A nanobody against the phosphodiesterase GdpP

This site on GdpP, a cyclic-di-AMP phosphodiesterase from Eubacteriales, poses a problem of mixed chemistry. A helix with polar and charged side chains lies beside strands and loops rich in glycine and alanine, where much of the available surface is backbone. A binder must cover the nonpolar parts without leaving buried polar groups unpaired. The structures and effects described here are computed, so real binding may differ.

Target: MKRIFTDDLKVYLMRAEIIKAAQVKNGIAVAKCPPNIEDTVLTAQAADELLNITGIQASFVIVKMDGDAYISGRSLGDINVQVILESLGGGGHMTMAGAKLKSMSLDEATDRLNDAIDKYLREGEK

Starting nanobody: QVQLQESGGGLVQAGGSLRLSCAASGNISSGNLMGWYRQAPGKEREFVASITYGENANYADSVKGRFTISRDNAKNTVYLQMNSLKPEDTAVYYCAVHIINFSGDKVSQAYWGQGTQVTVSS

In silico complex, binder last:
């Protein structure tokens, strides 16, 4: 069904570490990359893979790279990741979006993201 | 740059089936989103279906249960299997690729095909 790349054990294990770091709230997964990972492609892959887990409707993976924080967002369609990440200066599509947060720590970017998610969910309760 | 080539459109009777294909060439990242949109004469372009690189699909309500999107990542090709076609599905169908590029001026970029005509007769 869903394809898994297994061509490099090291890359596979790094992706698994990102997925293991995910914290799930209200069907939304947020994962901070460990410090040894500075790869936006890997974050995008991990965000897609998180959607394969039962109960997850949307996923966000955050990586710090060269002093900036990068966020990859994915959704199954019920949560609009474009709206969430546009509020952080990013862009994309309803089911795929990204944001670059200049000169920002991983923890601050995560806090900003969680605030954007909370705002989105409050507005959707209407 | 990304170039998209659709194929598989045509004329079909109501209740019939068609399969659209779209091959993407050029430099696209492994984190892309591929999709299908359609535009009937005098109407705005509307979303039909999308699929992430990890093969997570999303559909417009009007096509759920009748259309299936899939992709072959080795060929950078997206497909739309259209079953139980209705006259209201008549439109030009456009393939799209959405890319997140953190190095560019804009984080999000979209590339569009030229379109393929689908006509469903009563």
């Amino acid at each position: 069904m869903k394809r898994i790349f297994t061509d490099d054990l090291k890359v596979y294990l790094m992706r698994a570490e990102i997925i293991k770091a995910a914290q799930v709230k209200n069907g939304i997964a947020v994962a901070k990359c460990p410090p040894n990972i500075e790869d936006t492609v890997l974050t995008a892959q991990a965000a897609d893979e998180l959607l394969n887990i039962t109960g997850i409707q949307a996923s966000f993976v955050i990586v710090k790279m060269d002093g900036d924080a990068y966020i990859s967002g994915r959704s199954l369609g019920d949560i609009n990741v474009q709206v969430i990440l546009e509020s952080l200066g990013g862009g994309g599509h309803m089911t795929m979006a990204g944001a670059k947060l200049k000169s920002m720590s991983l923890d601050e970017a995560t806090d900003r993201l969680n605030d954007a998610i909370d705002k989105y969910l409050r507005e959707g309760e209407k | 740059q990304v170039q998209l080539q659709e194929s598989g459109g045509g004329l079909v009777q109501a209740g019939g089936s068609l399969r659209l294909s779209c091959a993407a060439s050029g430099n696209i990242s492994s984190g892309n989103l591929m999709g299908w949109y359609r535009q009937a004469p005098g109407k705005e372009r509307e979303f039909v279906a999308s699929i992430t690189y990890g093969e997570n699909a999303n559909y417009a309500d009007s096509v759920k249960g009748r259309f299936t999107i899939s992709r072959d990542n080795a060929k950078n090709t997206v497909y739309l299997q259209m079953n139980s076609l209705k006259p209201e599905d008549t439109a030009v169908y456009y393939c799209a690729v959405h890319i997140i590029n953190f190095s560019g001026d804009k984080v999000s970029q979209a590339y569009w095909g030229q379109g393929t005509q689908v006509t469903v007769s009563s």

Numbering runs sequentially along each chain, without an antibody scheme. Every edit is to the nanobody, and each variant is built on and compared with the template, the best design so far.

1. The variant has isoleucine in place of His98, a CDR3 residue that rests against the target's His93. Predicted engagement of the target persists essentially unchanged, and the template stays. Ile98 reaches the target's His93 and Met96, while the binder's Val107 picks up the target's Gly90. Apparently an aliphatic side chain can cover this spot about as well as an imidazole.

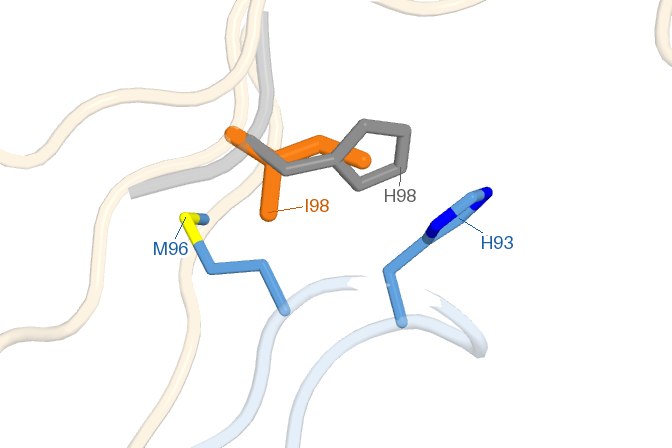
Isoleucine in place of His98 beside target His93 and Met96, with the old side chain gray, the new one orange and target residues blue. Here and below, any dashes link polar atoms that lie close in one sampled model; the text follows the consensus of the predictions, so the two can differ.

2. Isoleucine goes in place of Leu33 in CDR1, leucine in place of Gly54 in CDR2, and asparagine in place of Ile99 in CDR3. On the target, Leu33 covers His93 and Met96, the Gly54 backbone hydrogen-bonds to Asp48, and Ile99 grazes Met96. With these edits, predicted binding comes out far weaker than for the template. No reliable binding mode emerges, so contacts cannot identify the cause.

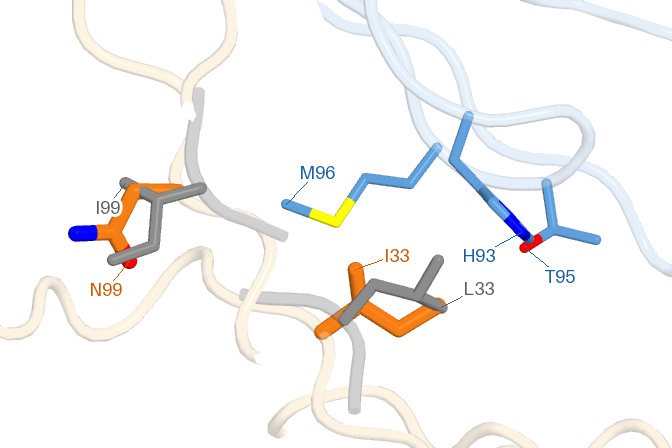
Isoleucine at 33 and asparagine at 99, with target His93, Thr95 and Met96.

3. Next is proline in place of Asn56 in CDR2. The asparagine hydrogen-bonds to the target's Lys2 and the backbone of Asp48, and lies against Leu51 and Leu76. Modelled in complex, this variant seems a much weaker binder. Pro56 keeps the leucine contacts but none of the hydrogen bonds. The likely cost is the missing amide, though proline may also distort the loop.

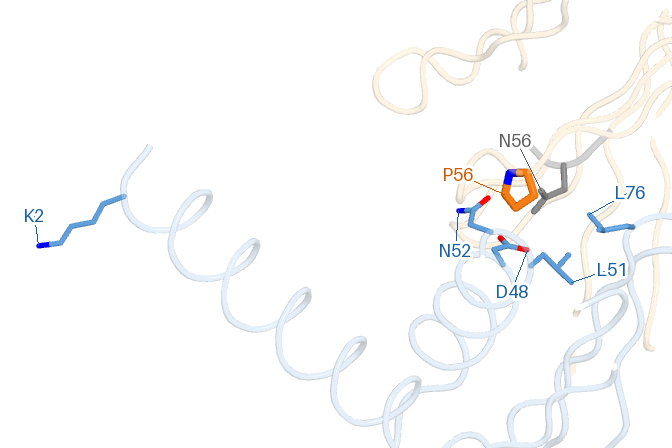
Proline at 56, with target Lys2, Asp48, Leu51 and Leu76.

4. Valine goes in place of Ile100, which sits in CDR3 against the target's Met96 and Ala97. With valine present, the binder's hold is expected to loosen. Val100 meets the target's Ala97 and Gly98 but gives up Met96, and a new hydrogen bond from binder Ser30 to target Gln45 does not compensate. Isoleucine's extra carbon probably supplies the reach to the methionine.

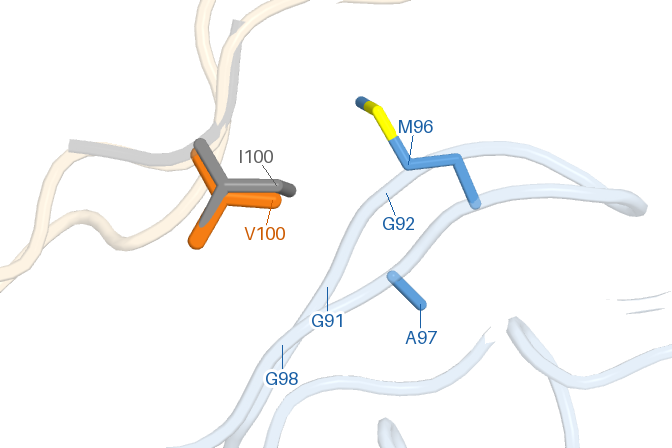
Valine at 100, with target Met96, Ala97 and Gly98.

5. This variant combines isoleucine in place of Leu33, leucine in place of Asn56 and serine in place of Ala57. Leu33 covers the target's His93 and Met96, Asn56 bonds to its Lys2 and Asp48, and Ala57 brushes its Leu76. The combination greatly weakens predicted binding, leaving no dependable placement. Losing the amide at 56 would fit variant 3, but the edits cannot be separated.

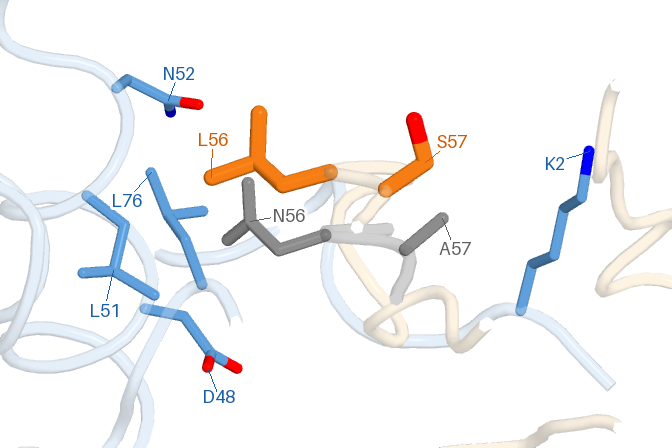
Leucine at 56 and serine at 57, with target Lys2, Asp48, Leu51 and Leu76.

6. Here we have threonine in place of Leu33, tyrosine in place of Gly54 and leucine in place of Asn58. The old residues contact the target at His93 and Met96, at Asp48, and at Thr95, respectively. Computed engagement wanes sharply. Thr33 retains only Met96, Tyr54 lies against Arg3, Gln45 and Asp48 without the former hydrogen bond, and Leu58 meets Gly77. The binder's Ser108 also leaves the target's Gly91. The added aromatic surface seemingly cannot repay these losses.

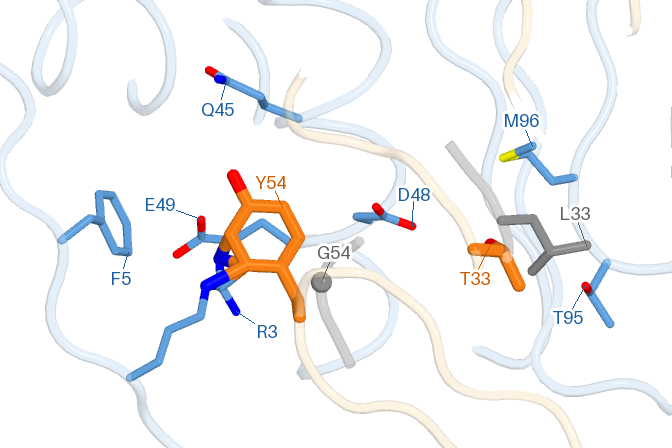
Tyrosine at 54 and threonine at 33, with target Arg3, Gln45, Asp48 and Met96.

7. The edits are serine in place of Tyr53 and glycine in place of Glu55 in CDR2, and proline in place of Lys106 in CDR3. Tyr53 skims the target's Arg3 and Asp48, Glu55 rests on its Lys2, and Lys106 has no lasting partner. Predicted binding comes out far below the template's, with no settled pose. So little direct contact is at stake that altered loop shape is a plausible cause.

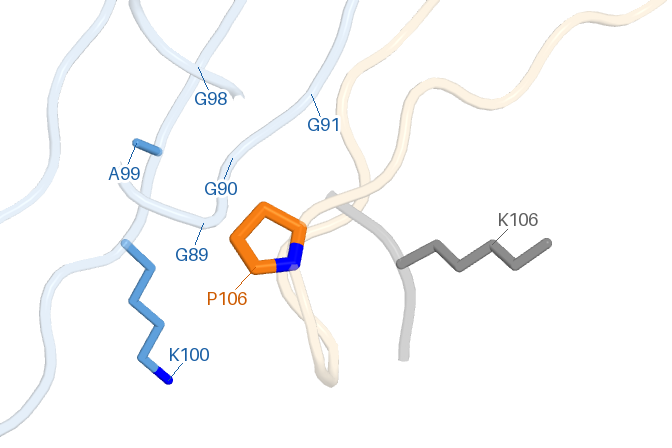
Proline at 106, overlaid on the template's pose, with target Gly89 to Gly91 and Gly98 to Lys100.

8. CDR1 receives tyrosine in place of Ser30, proline in place of Gly31 and valine in place of Leu33. Ser30 only grazes the target's Val41 and Gln45, the Gly31 backbone bonds to its Arg74, and Leu33 covers its His93 and Met96. In the modelled complex this variant seems a stronger binder, and it becomes the template. Tyr30 lies along the target helix at Val41, Ala44 and Gln45, hydrogen-bonding to Asp48 and the backbone of Ala44 and Gln45. Pro31 nestles against Ala44, Arg74 and Met96, while Val33 keeps leucine's partners. CDR2 gives up its bonds to Asp48, and the binder's Asn56 and Asn58 now bond to the target backbone around Leu76. Fuller coverage of the helix probably helps, although no edit is tested alone.

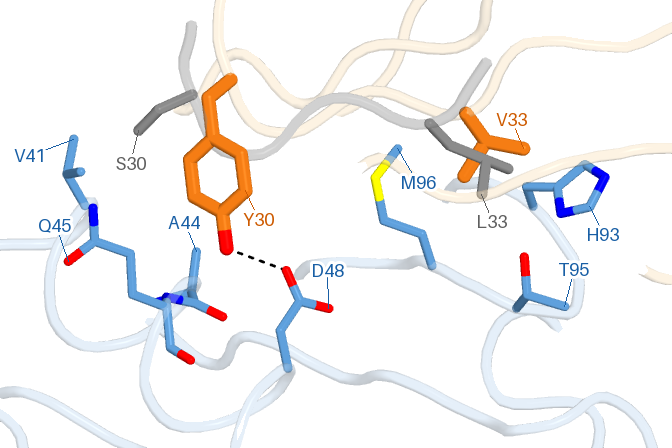
Tyrosine at 30 and valine at 33, with target Val41, Ala44, Gln45, Asp48, His93 and Met96.

9. The variant carries isoleucine in place of Tyr30, asparagine in place of Ser50 and glutamate in place of Ile99. Tyr30 spans the target helix, while Ser50 and Ile99 lightly touch the target's His93 and Met96, respectively. Given these edits, the hold is predicted to loosen drastically, and no trustworthy pose remains. Isoleucine lacks tyrosine's ring and hydroxyl, and a charge near the methionine could add to the cost.

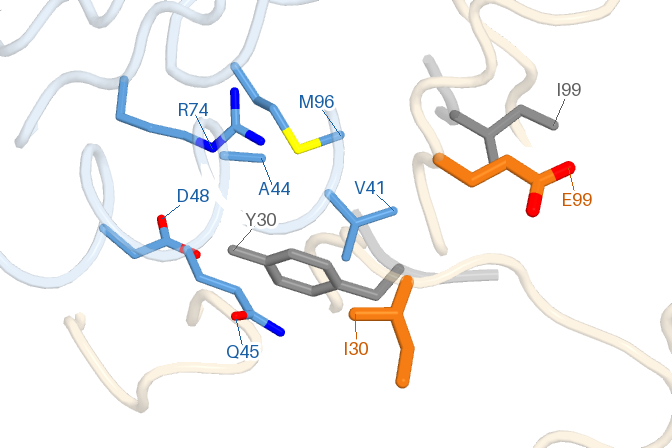
Isoleucine at 30 and glutamate at 99, with target Val41, Ala44, Gln45, Asp48 and Met96.

10. Glycine goes in place of Asn56, valine in place of Ile100 and glycine in place of Ser108. On the target, Asn56 now bonds to the backbone of Ser75 and Leu76, Ile100 covers Met96 and Ala97, and Ser108 touches Gly91 and bonds to the Gly92 backbone. The set severely weakens computed binding, and the complex is left undefined. Valine was already unfavorable alone, and the glycines may compound that by removing polar side chains and freeing the loops.

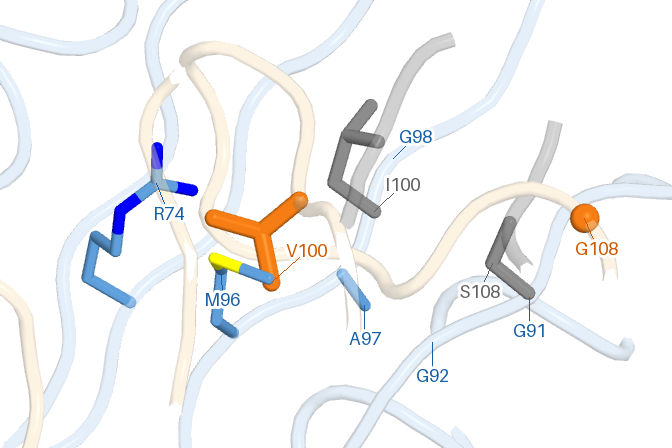
Valine at 100 and glycine at 108, overlaid on the template's pose, with target Gly91, Gly92, Met96 and Ala97.

11. Next come serine in place of Tyr30, arginine in place of Asn56 and glutamate in place of Asp105 in CDR3. Tyr30 holds the target helix, Asn56 bonds to the target's Ser75 and Leu76, and Asp105 has no regular partner. Predicted engagement falls steeply, without a credible pose. Changing contacts in both CDR1 and CDR2 at once is the likeliest explanation.

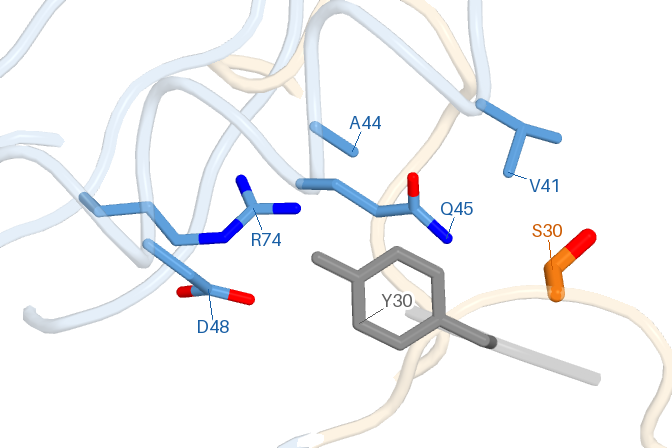
Serine at 30, overlaid on the template's pose, with target Val41, Ala44, Gln45 and Asp48.

12. This variant has threonine in place of Pro31, aspartate in place of Ser50 and phenylalanine in place of Tyr53. Pro31 fits against the target's Ala44, Arg74 and Met96, while Ser50 brushes its His93 and Tyr53 its Ile4. Modelled binding comes out much weaker than for the template. Asp50 gains a hydrogen bond to His93, but Thr31 only skims proline's partners and Phe53 has no steady contact. The binder's Tyr30 and Asn58 also lose their bonds to the target backbone. Proline may have been holding CDR1 in position, though this is not isolated.

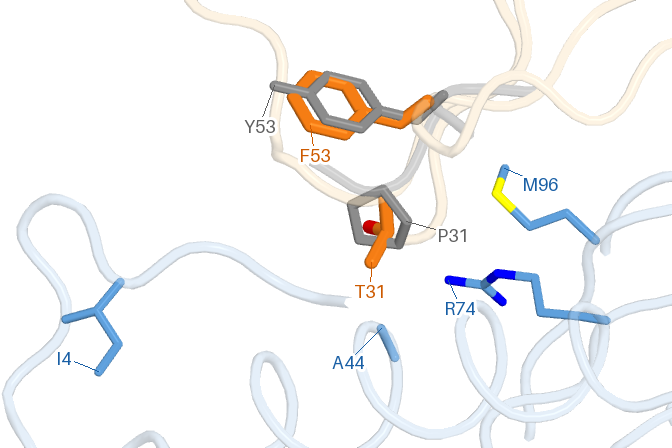
Threonine at 31 and phenylalanine at 53, with target Ile4, Ala44, Arg74 and Met96.

13. The edits are arginine in place of Gly54, isoleucine in place of Phe102 and isoleucine in place of Ser108. Gly54 now has no stable partner, Phe102 in CDR3 covers the target's Thr40, Tyr70, Gly98 and Ala99, and Ser108 bonds to its Gly92. As modelled, the variant seems a far weaker binder and finds no convincing placement. A flat ring may suit that stretch of strand better than a branched chain, and isoleucine cannot replace serine's hydroxyl.

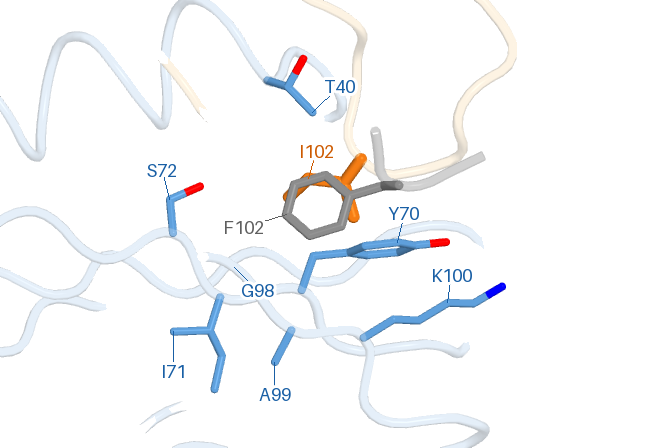
Isoleucine at 102, with target Thr40, Tyr70, Gly98 and Ala99.

14. CDR3 takes tyrosine in place of Ile99, methionine in place of Ile100 and arginine in place of Phe102. The old residues together cover the target strand from Met96 to Ala99, along with Thr40 and Tyr70. With these present, the hold is expected to loosen greatly, and the pose is uncertain. Putting a charge on this largely nonpolar patch is one possible reason.

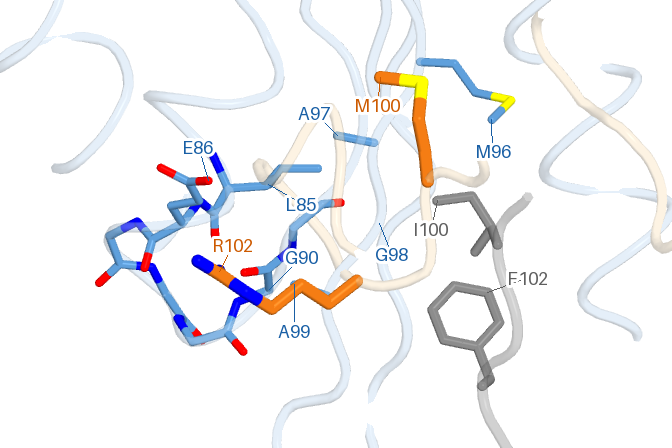
Arginine at 102 and methionine at 100, overlaid on the template's pose, with target Gly89 to Gly91 and Met96 to Ala99.

15. The sole edit is arginine in place of Tyr30, whose partners are the target's Val41, Ala44, Gln45 and Asp48. It weakens predicted binding. Despite the nearby aspartate, Arg30 forms no lasting contact, and the binder's Pro31 comes away from the target's Arg74 and Met96. This suggests that tyrosine both grips the helix and helps seat its neighbor.

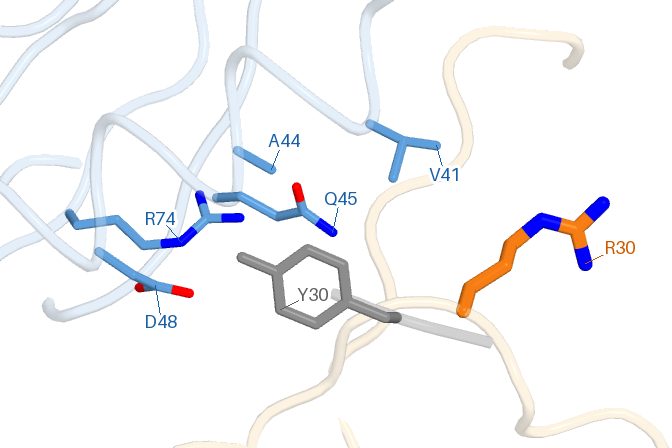
Arginine at 30, with target Val41, Ala44, Gln45, Asp48 and Arg74.

16. Proline goes in place of Gly54, which makes no consistent contact in this template. Predicted engagement intensifies, and the variant becomes the template. Pro54 also stays clear of the target, but the binder's Thr52 gains a hydrogen bond to the target's Thr95. The benefit is presumably indirect, with proline restricting CDR2 to a useful conformation.

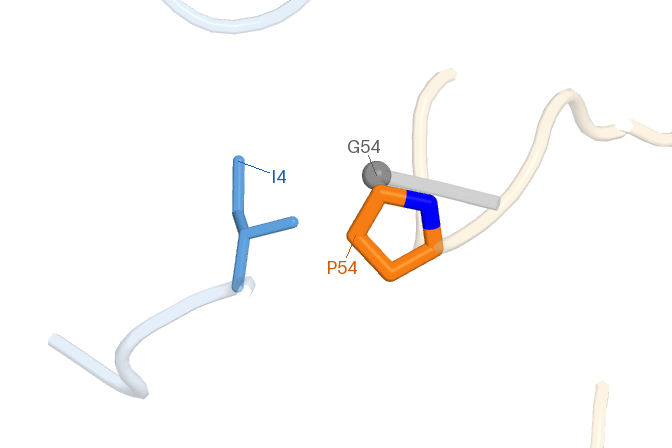
Proline at 54, with target Ile4.

The best design overall is variant 16, which carries Tyr30, Pro31, Val33 and Pro54. It is predicted to bind better than the starting nanobody, with a confidently modelled interface.

Final nanobody: QVQLQESGGGLVQAGGSLRLSCAASGNISYPNVMGWYRQAPGKEREFVASITYPENANYADSVKGRFTISRDNAKNTVYLQMNSLKPEDTAVYYCAVHIINFSGDKVSQAYWGQGTQVTVSS

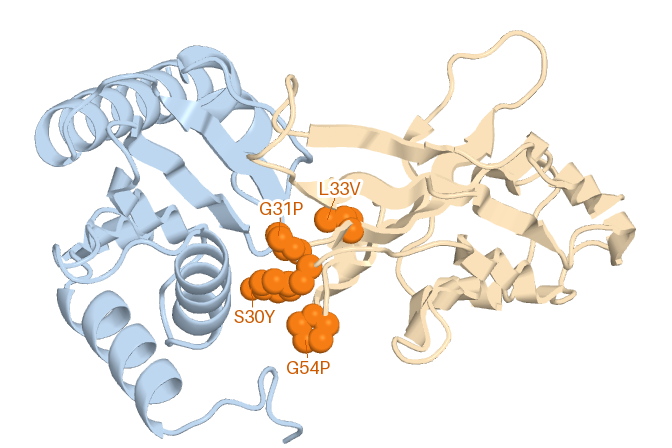
The final complex, with the target pale blue, the binder pale orange and the side chains that differ from the start as orange spheres.

Against this target, the predictions favor tyrosine at binder position 30, offering a ring to the helix and hydrogen bonds to Asp48 and the backbone. Beside it they favor proline at 31 and a nonpolar residue such as valine at 33, both meeting the target's Met96. The target's His93 takes a hydrogen bond from framework Tyr37 and accepts either histidine or isoleucine at binder position 98. The strand beyond it is best served by isoleucine at 100 and, on less direct evidence, phenylalanine at 102.

Around these, the predictions favor small polar side chains: binder Thr52 for the target's Thr95, Asn56 and Asn58 for the backbone of Ser75 and Leu76, and Ser108 for Gly92. Proline suits position 54 without touching the target. The clearest things to avoid are proline at 56, valine at 100 and arginine at 30. Other replacements at 56, and those at 99, 102 and 108, fare badly only as parts of combined edits, so they call for caution without being individually ruled out.